# Nanobody mutations against a CENP-V/GFA domain-containing protein

The target is a CENP-V/GFA domain-containing protein from leotiomyceta: MVDLTRRGICMCQGVVYEVEGKPEKTMACYCKHCKLNAGGAFQIVASFNKEQVKVVSGENLIGTWTLKDTTTGNDKHKRFCTRCGCTLWTVPMMFGGDKFMVRTSLLENGLEDYKPEGEIFTAGRPAYIEAIRGI

The starting nanobody, numbered sequentially along its chain: QVQLVESGGGMVQPGGSLRLSCAASGFTVIDYTMSWVRRAPGKGPEWVSVIYENTDFTQYADSVEGRFTISRDNAKNTLYLQMNSLKPEDTALYYCARHDDGDWDHRRIYWGQGTQVTVSS

In silico complex, binder last:
Amino acid sequence: MVDLTRRGICMCQGVVYEVEGKPEKTMACYCKHCKLNAGGAFQIVASFNKEQVKVVSGENLIGTWTLKDTTTGNDKHKRFCTRCGCTLWTVPMMFGGDKFMVRTSLLENGLEDYKPEGEIFTAGRPAYIEAIRGI
Amino acid sequence: QVQLVESGGGMVQPGGSLRLSCAASGFTVIDYTMSWVRRAPGKGPEWVSVIYENTDFTQYADSVEGRFTISRDNAKNTLYLQMNSLKPEDTALYYCARHDDGDWDHRRIYWGQGTQVTVSS
């Protein structure tokens, strides 16, 4: 286990951020929002505490889109690059805004170094997609 | 038919403990993401805790982290919430919920009737 800072970038490289230390968990998520954000069958997300995530440059390029949950009163904030549209992370207010759901594909070597530890919301897995091997 | 029945609520003094149960029928608890939600008098719903399907991954609201523990017993098909170090602000009607569509917005949620927890001197 290495306590390292890992660099993340958006597609246009205008937003640069860092994550520090280990995430609480890394999961493959088949929920509707994750599929829409990924443009694919699932998204690999790592749950970091907000203190572990720092914007290094490009703060002026970060937009926020808020999904209002009028049923429970729990908003979800999507942070994205306004220049290239790339989703950086989401902030579910269900847990007080202290957890950032970071996309591992934007982290340097992130898909290899932050392997999913499990799958969630698997009712949303398309029938032609098999479960991730070894988890 | 999906049913969720909460129990274990009651009156307790600050600093006390309670264990809530949610007996599930019509489905297998481990196959679904399950959560606890509470509603205090005059307030909207507040998510308390979640346990994800087929994993030991749990998450908690900041207000309860370190004091509450969500768990399940697959043999009894039952979800639990162990509540320790209770505070007056924990007073609420507590519901257990099953999440079907994997949407964090809980658009397909089955709810129980709730069990009342009252924390007062």
């Amino acid at each position: 286990m290495v306590d390292l800072t890992r660099r993340g970038i958006c597609m246009c490289q205008g937003v640069v951020y860092e994550v520090e230390g280990k995430p609480e968990k890394t999961m493959a998520c088949y929920c509707k929002h994750c599929k829409l954000n990924a443009g694919g069958a699932f998204q690999i997300v790592a749950s970091f505490n907000k203190e572990q995530v720092k914007v290094v440059s490009g703060e002026n390029l970060i937009g926020t889109w808020t999904l209002k949950d009028t049923t429970t009163g729990n908003d979800k904030h999507k942070r994205f690059c306004t220049r290239c549209g790339c989703t950086l992370w989401t902030v579910p207010m269900m847990f007080g805004g202290d957890k950032f759901m970071v996309r591992t594909s934007l982290l340097e070597n992130g898909l290899e170094d932050y392997k999913p530890e499990g799958e969630i919301f698997t009712a949303g897995r398309p029938a032609y997609i098999e479960a991730i091997r070894g988890i | 038919q999906v049913q969720l029945v909460e129990s274990g609520g009651g009156m307790v003094q600050p600093g006390g403990s309670l264990r809530l149960s949610c007996a599930a029928s019509g489905f297998t608890v481990i196959d679904y993401t399950m959560s606890w939600v509470r509603r205090a008098p005059g307030k909207g719903p507040e998510w308390v805790s979640v346990i994800y399907e087929n994993t030991d991954f749990t998450q908690y609201a900041d207000s309860v982290e370190g004091r509450f523990t969500i768990s399940r017993d697959n043999a009894k098909n039952t979800l639990y919430l162990q509540m320790n170090s209770l505070k007056p602000e924990d007073t609420a009607l507590y519901y257990c919920a099953r999440h079907d569509d994997g949407d964090w917005d809980h658009r397909r949620i089955y709810w129980g009737q709730g069990t009342q927890v009252t924390v007062s001197s």

All structures and binding outcomes here are computed predictions, and none has been checked by experiment.

1. What happens when Phe57Trp enlarges an aromatic ring in the binder's CDR2? Predicted binding is stronger. Phenylalanine lies against target Glu24, Lys25 and Met27. Tryptophan keeps those contacts, reaches Ser47 and hydrogen-bonds to Glu24, so its broader ring and NH donor probably both help. This design becomes the parent sequence.

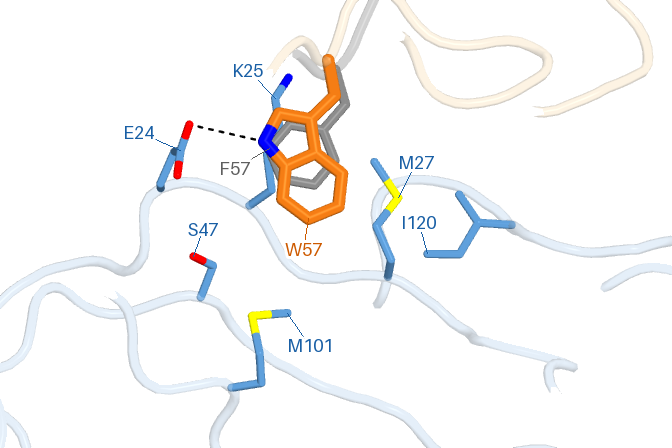
Phe57Trp near target Glu24, Lys25, Met27 and Ser47, with the old side chain gray, the new one orange and target residues blue. Only one of the repeated predictions is pictured each time, with dashes for its possible hydrogen bonds; the text goes by what most predictions agree on, which may be fewer bonds.

2. How does the binder respond to Trp57Gln + Ile109Thr? With a large predicted loss. Glutamine retains only target Met27, threonine gives up CDR3's faint contact with target Thr71, and the pose shifts, bringing binder Glu65 near the like-charged target Glu24. Losing the ring is a plausible cause, though the two mutations are not separated. Neither is kept.

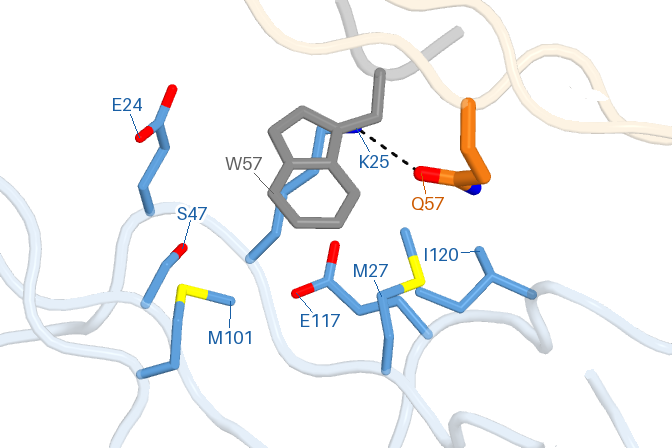
Trp57Gln near target Glu24, Lys25, Met27 and Ser47.

3. What about Thr33Val + Trp104Asn, in CDR1 and CDR3? The pair is computed to be favorable. Valine meets target Phe121 as threonine did, but with a wholly nonpolar side chain. Asparagine rests against target Leu67, where tryptophan had no lasting partner. Nearby, binder Asp103 and His106 gain hydrogen bonds to target Thr71 and Asp69, respectively. Neither mutation can take sole credit, and both join the parent sequence.

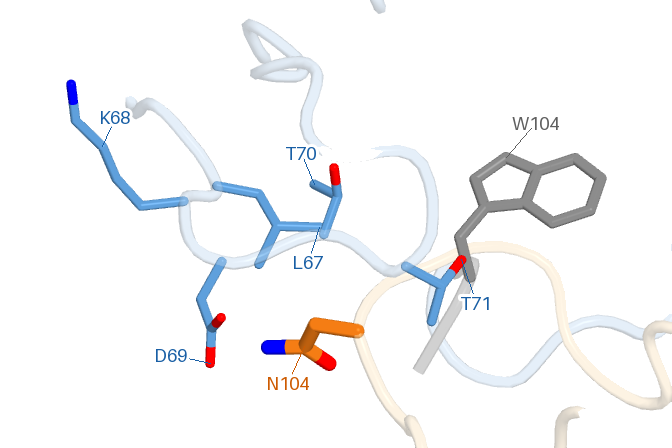
Trp104Asn near target Leu67, Asp69 and Thr71, with the old binder laid onto the new pose.

4. Does Asp100Thr, in CDR3, make a difference? Yes, predicted binding is weaker. Aspartate touches target Ala123, while threonine finds no consistent contact. Binder Asp103 also loses its backbone hydrogen bonds with target Thr71, suggesting that Asp100 helps position the loop. The aspartate stays.

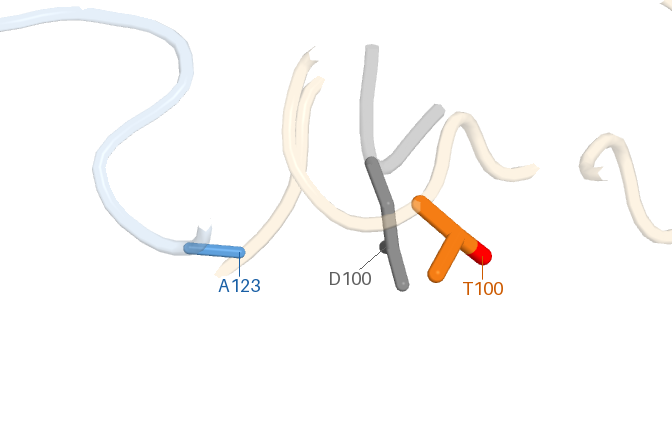
Asp100Thr near target Ala123.

5. What does Asp31Met do in CDR1? It leaves predicted binding about the same. Either side chain only grazes target Thr122, so methionine seems to have little surface to cover. A salt bridge from binder Asp56 to target Lys25 disappears without evident cost, and the parent sequence stands.

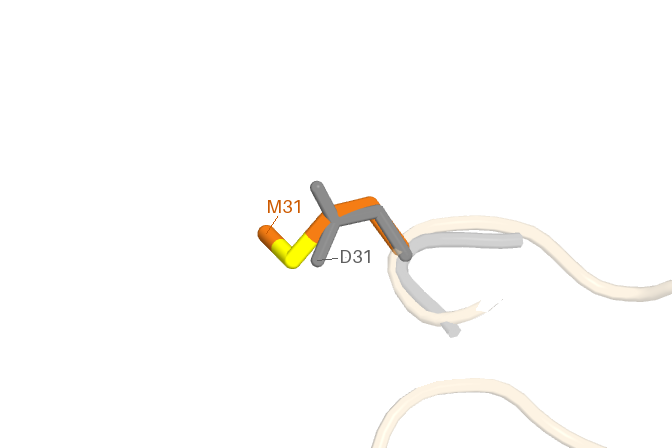
Asp31Met, with no target residue close enough to be drawn.

6. What if Asn104Gly removes a CDR3 side chain altogether? The mutation is computed to be neutral and is not adopted. Contact with target Leu67 gives way to glancing contacts with His33, Asp69, Thr70 and Thr71, while binder Asp103 trades its packing against target His33 for Thr70. The asparagine side chain appears dispensable in this parent sequence.

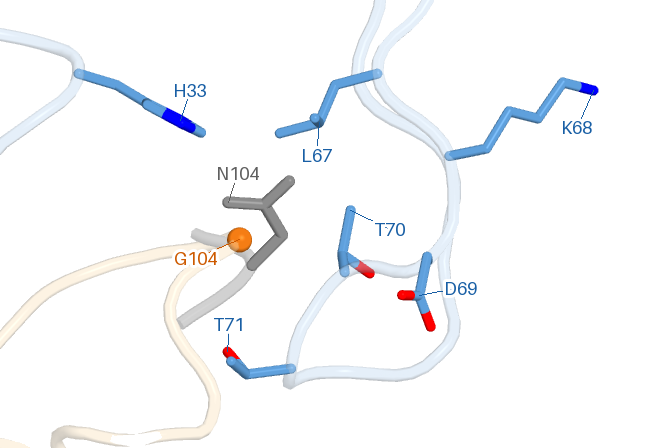
Asn104Gly near target His33, Leu67, Asp69, Thr70 and Thr71.

7. How does a branched hydrophobic residue fare in Asp31Leu? Predicted binding is essentially unchanged, and Asp31 remains. Leucine, like aspartate, only brushes target Thr122, as one would expect at the rim of the interface. Binder Asp56 again loses its salt bridge, and binder Trp57 no longer lies against target Glu24.

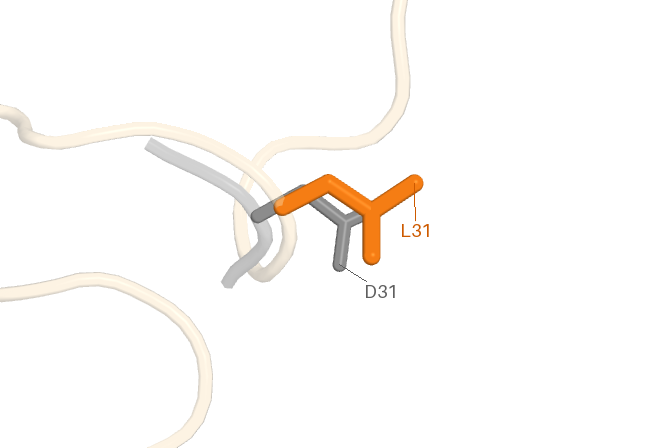
Asp31Leu, with no target residue near enough to show.

8. What comes of moving a side-chain branch in CDR3 with Ile109Leu? A predicted loss. Isoleucine sits against target Thr71, whereas leucine only skims Thr71 and Thr72. The pose shifts, and although binder Gly102 gains a backbone hydrogen bond with target Lys32, binder Asp101 loses its own bond to that residue and its contact with target Cys31. The cost may lie in this wider rearrangement. Isoleucine is retained.

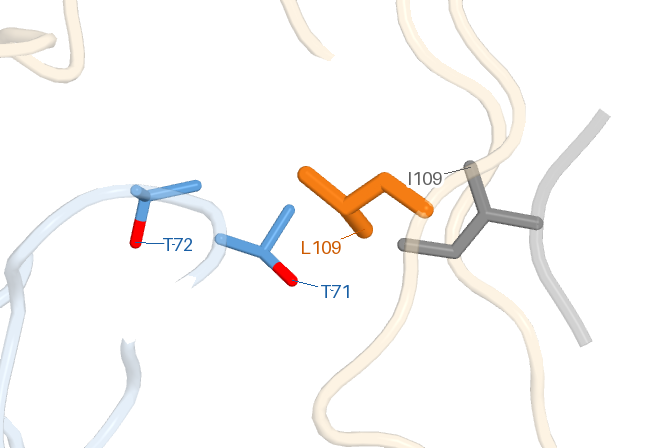
Ile109Leu near target Thr71 and Thr72.

9. What happens when Tyr52Arg puts a positive charge into CDR2? It is computed to be strongly unfavorable and is dropped. Tyrosine leans on target Ile120, but the arginine design cannot be placed reliably, so it offers no contacts to interpret. A flexible, charged side chain is plausibly a poor substitute for a ring beside this hydrophobic residue.

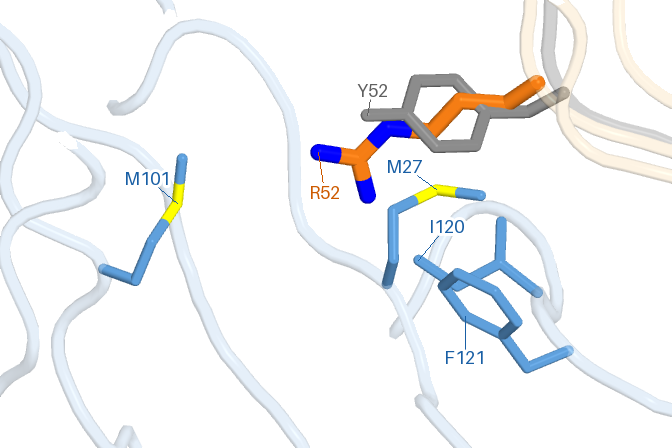
Tyr52Arg near target Met27, Met101, Ile120 and Phe121.

10. And Glu53Phe, one position along? Predicted binding is far weaker, so glutamate stays. Glutamate hydrogen-bonds to the backbone of target Phe121 and Thr122 and to the Thr122 side chain. Phenylalanine lies against Ile120, Phe121 and Thr122, but its ring cannot make those bonds. Nonpolar contact apparently cannot make up for leaving the target's polar groups without their partner.

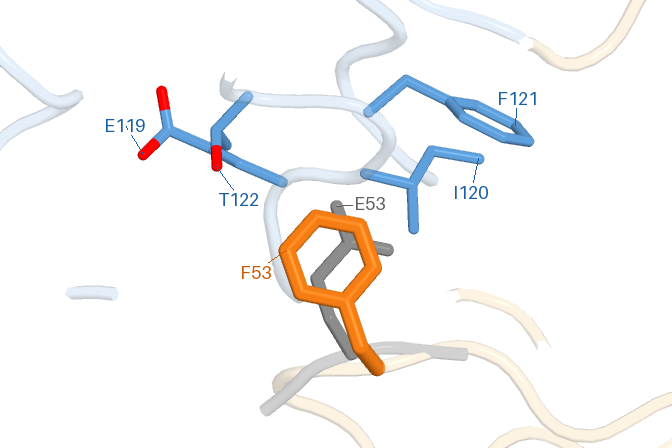
Glu53Phe near target Ile120, Phe121 and Thr122.

11. Where does Asp31Tyr + Asp103Thr take the design? To weaker predicted binding, and neither mutation is carried forward. Position 31 still hardly reaches target Thr122. Binder Asp103 had a salt bridge with target Lys76 and hydrogen bonds with His33 and Thr71, whereas threonine simply rests against Lys32 and His33. Since other mutations at 31 were neutral, position 103 is the likelier cause, although this design does not isolate it.

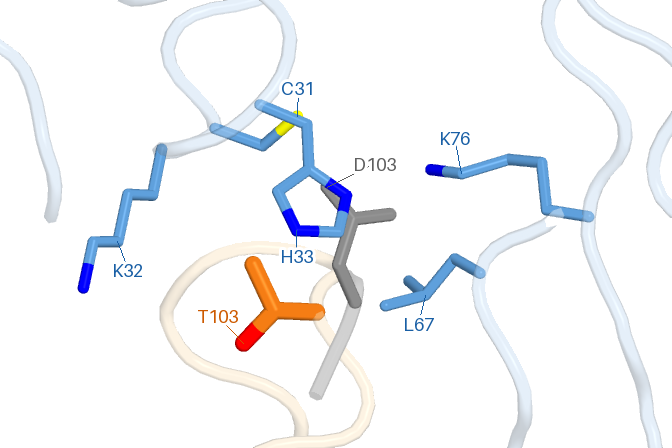
Asp103Thr near target Lys32, His33, Leu67 and Lys76.

12. What, then, should we expect of Asp103Phe? It brings a predicted gain and enters the parent sequence. The aspartate's bonds to target His33, Thr71 and Lys76 are gone, but phenylalanine settles against target Met94 and Phe121, and its backbone hydrogen-bonds to Asn74. Binder Pro45, Trp47 and Val50 also pick up contacts with target Thr72, Asn74 and Phe95, respectively. The ring probably repays the lost polar bonds by reaching a hydrophobic patch that threonine did not.

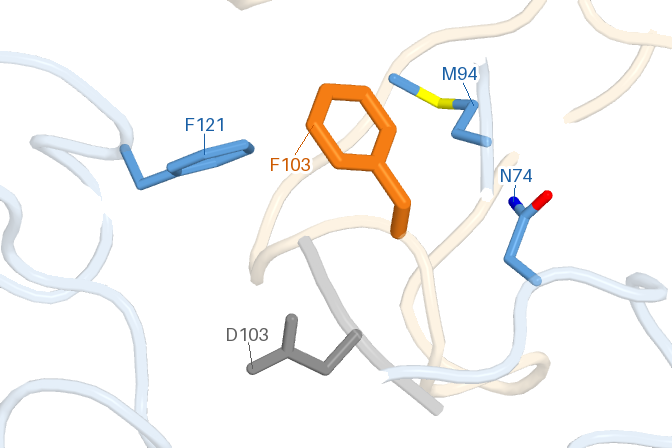
Asp103Phe near target Asn74, Met94 and Phe121, with the old binder laid onto the new pose.

13. Does shortening the acid with Glu53Asp matter? Predicted binding holds about level, and the parent sequence keeps glutamate. Aspartate fits less closely against target Phe121 and Thr122, yet preserves the hydrogen bonds to both and the contact with Ile120. Set beside the phenylalanine result, this suggests that the carboxylate matters more than chain length.

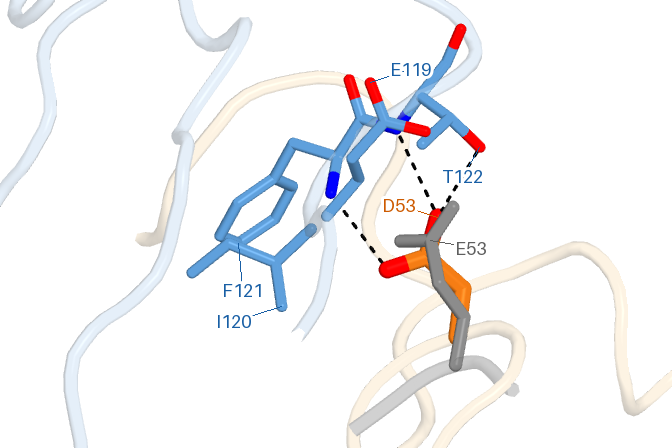
Glu53Asp near target Ile120, Phe121 and Thr122.

14. How does Glu53Ile + Asn104Lys compare? The predicted loss is large, no dependable pose emerges, and the pair is set aside. Isoleucine cannot supply glutamate's hydrogen bonds to target Phe121 and Thr122. Lysine replaces an asparagine that now touches target Leu67 and hydrogen-bonds to Asp69 and the Asn74 backbone. Either mutation, or both, could be responsible.

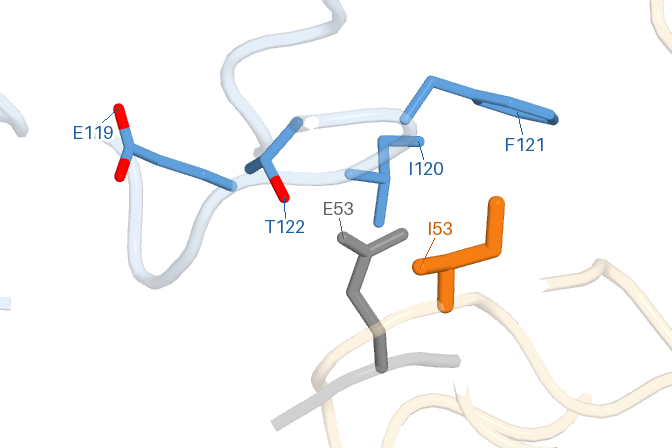
Glu53Ile near target Ile120, Phe121 and Thr122.

15. What does another CDR2 ring do, through Thr55Phe? The computed effect is neutral, so threonine remains. Threonine contacts target Met27, while phenylalanine meets Gly118 and Ile120 instead, and binder Glu53 loses its packing against target Phe121. The contacts gained seem roughly to balance those given up.

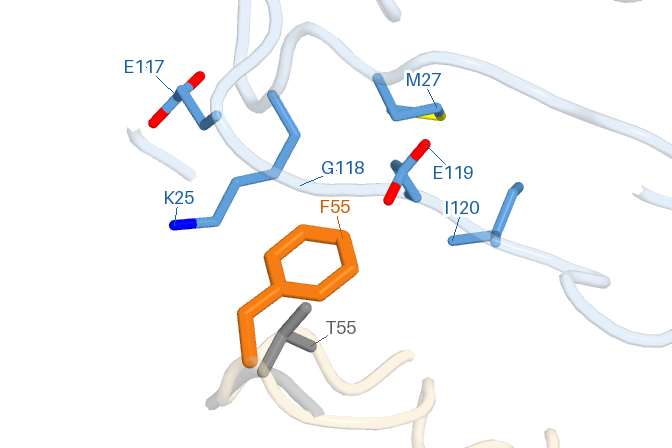
Thr55Phe near target Met27, Gly118 and Ile120.

16. What follows when Tyr52Phe removes a hydroxyl? There is no appreciable change in predicted binding, and tyrosine is kept. Both rings lie against target Ile120. Together with the arginine design, this points to the ring as the useful part of the side chain.

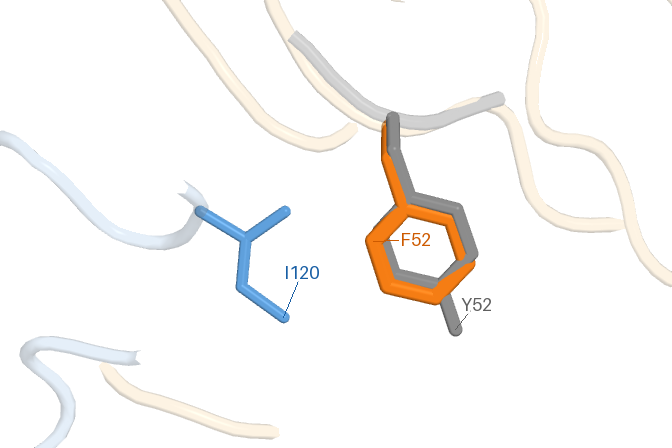
Tyr52Phe near target Ile120.

17. How does a polar residue fare in Ile109Asn? Predicted binding stays about where it was, and the parent sequence is unchanged. Binder Ile109 lost its contact with target Thr71 when Phe103 arrived, and asparagine finds no stable partner either. That may explain why this mutation is tolerated although leucine, tried while the contact existed, was not.

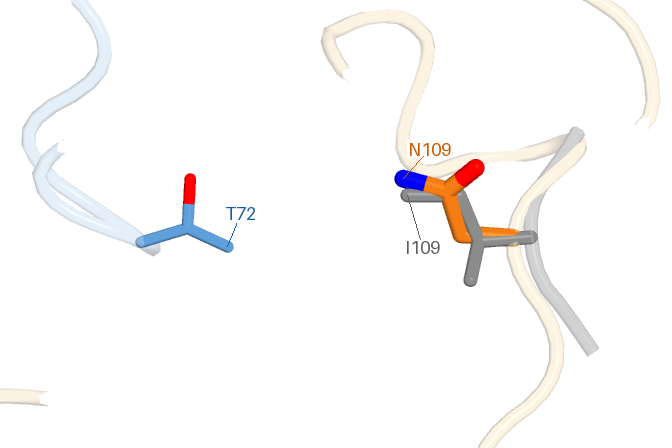
Ile109Asn near target Thr72.

The best design overall carries Thr33Val + Phe57Trp + Asp103Phe + Trp104Asn, with a confidently modelled interface and far stronger predicted binding than the start: QVQLVESGGGMVQPGGSLRLSCAASGFTVIDYVMSWVRRAPGKGPEWVSVIYENTDWTQYADSVEGRFTISRDNAKNTLYLQMNSLKPEDTALYYCARHDDGFNDHRRIYWGQGTQVTVSS

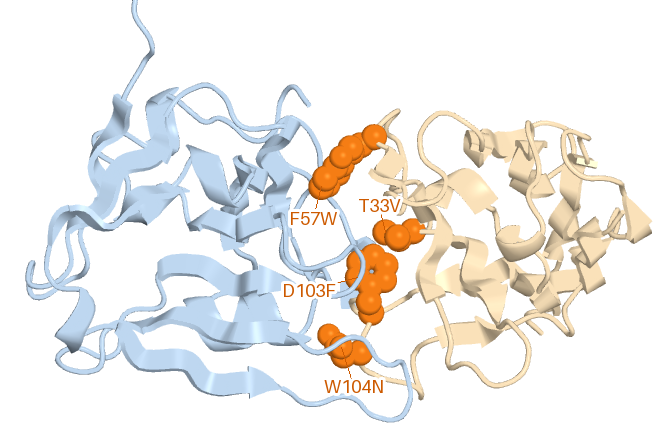
The whole final complex, with the target pale blue, the binder pale orange and the side chains that differ from the start as orange spheres.

So what does this target want from a binder? In CDR2, the predictions favor an aromatic ring at 52 against target Ile120, an acid of either length at 53 to hydrogen-bond with target Phe121 and Thr122, and tryptophan at 57 across target Glu24, Lys25 and Met27. In CDR3, they favor aspartate at 100 and phenylalanine at 103, the latter against target Met94 and Phe121. Binder Val33 and Asn104 are favored as a pair, while binder Trp47, Val50 and Asp101 contribute contacts that no mutation here tests. Positions 31 and 55 tolerate the single mutations tried, without predicted benefit.

The predictions argue against arginine at 52, nonpolar replacements for the acid at 53 and threonine at 100, and against leucine at 109 while that position touches the target. Glutamine at 57 and threonine at 103 also look unfavorable, with less certainty because each comes with a second mutation.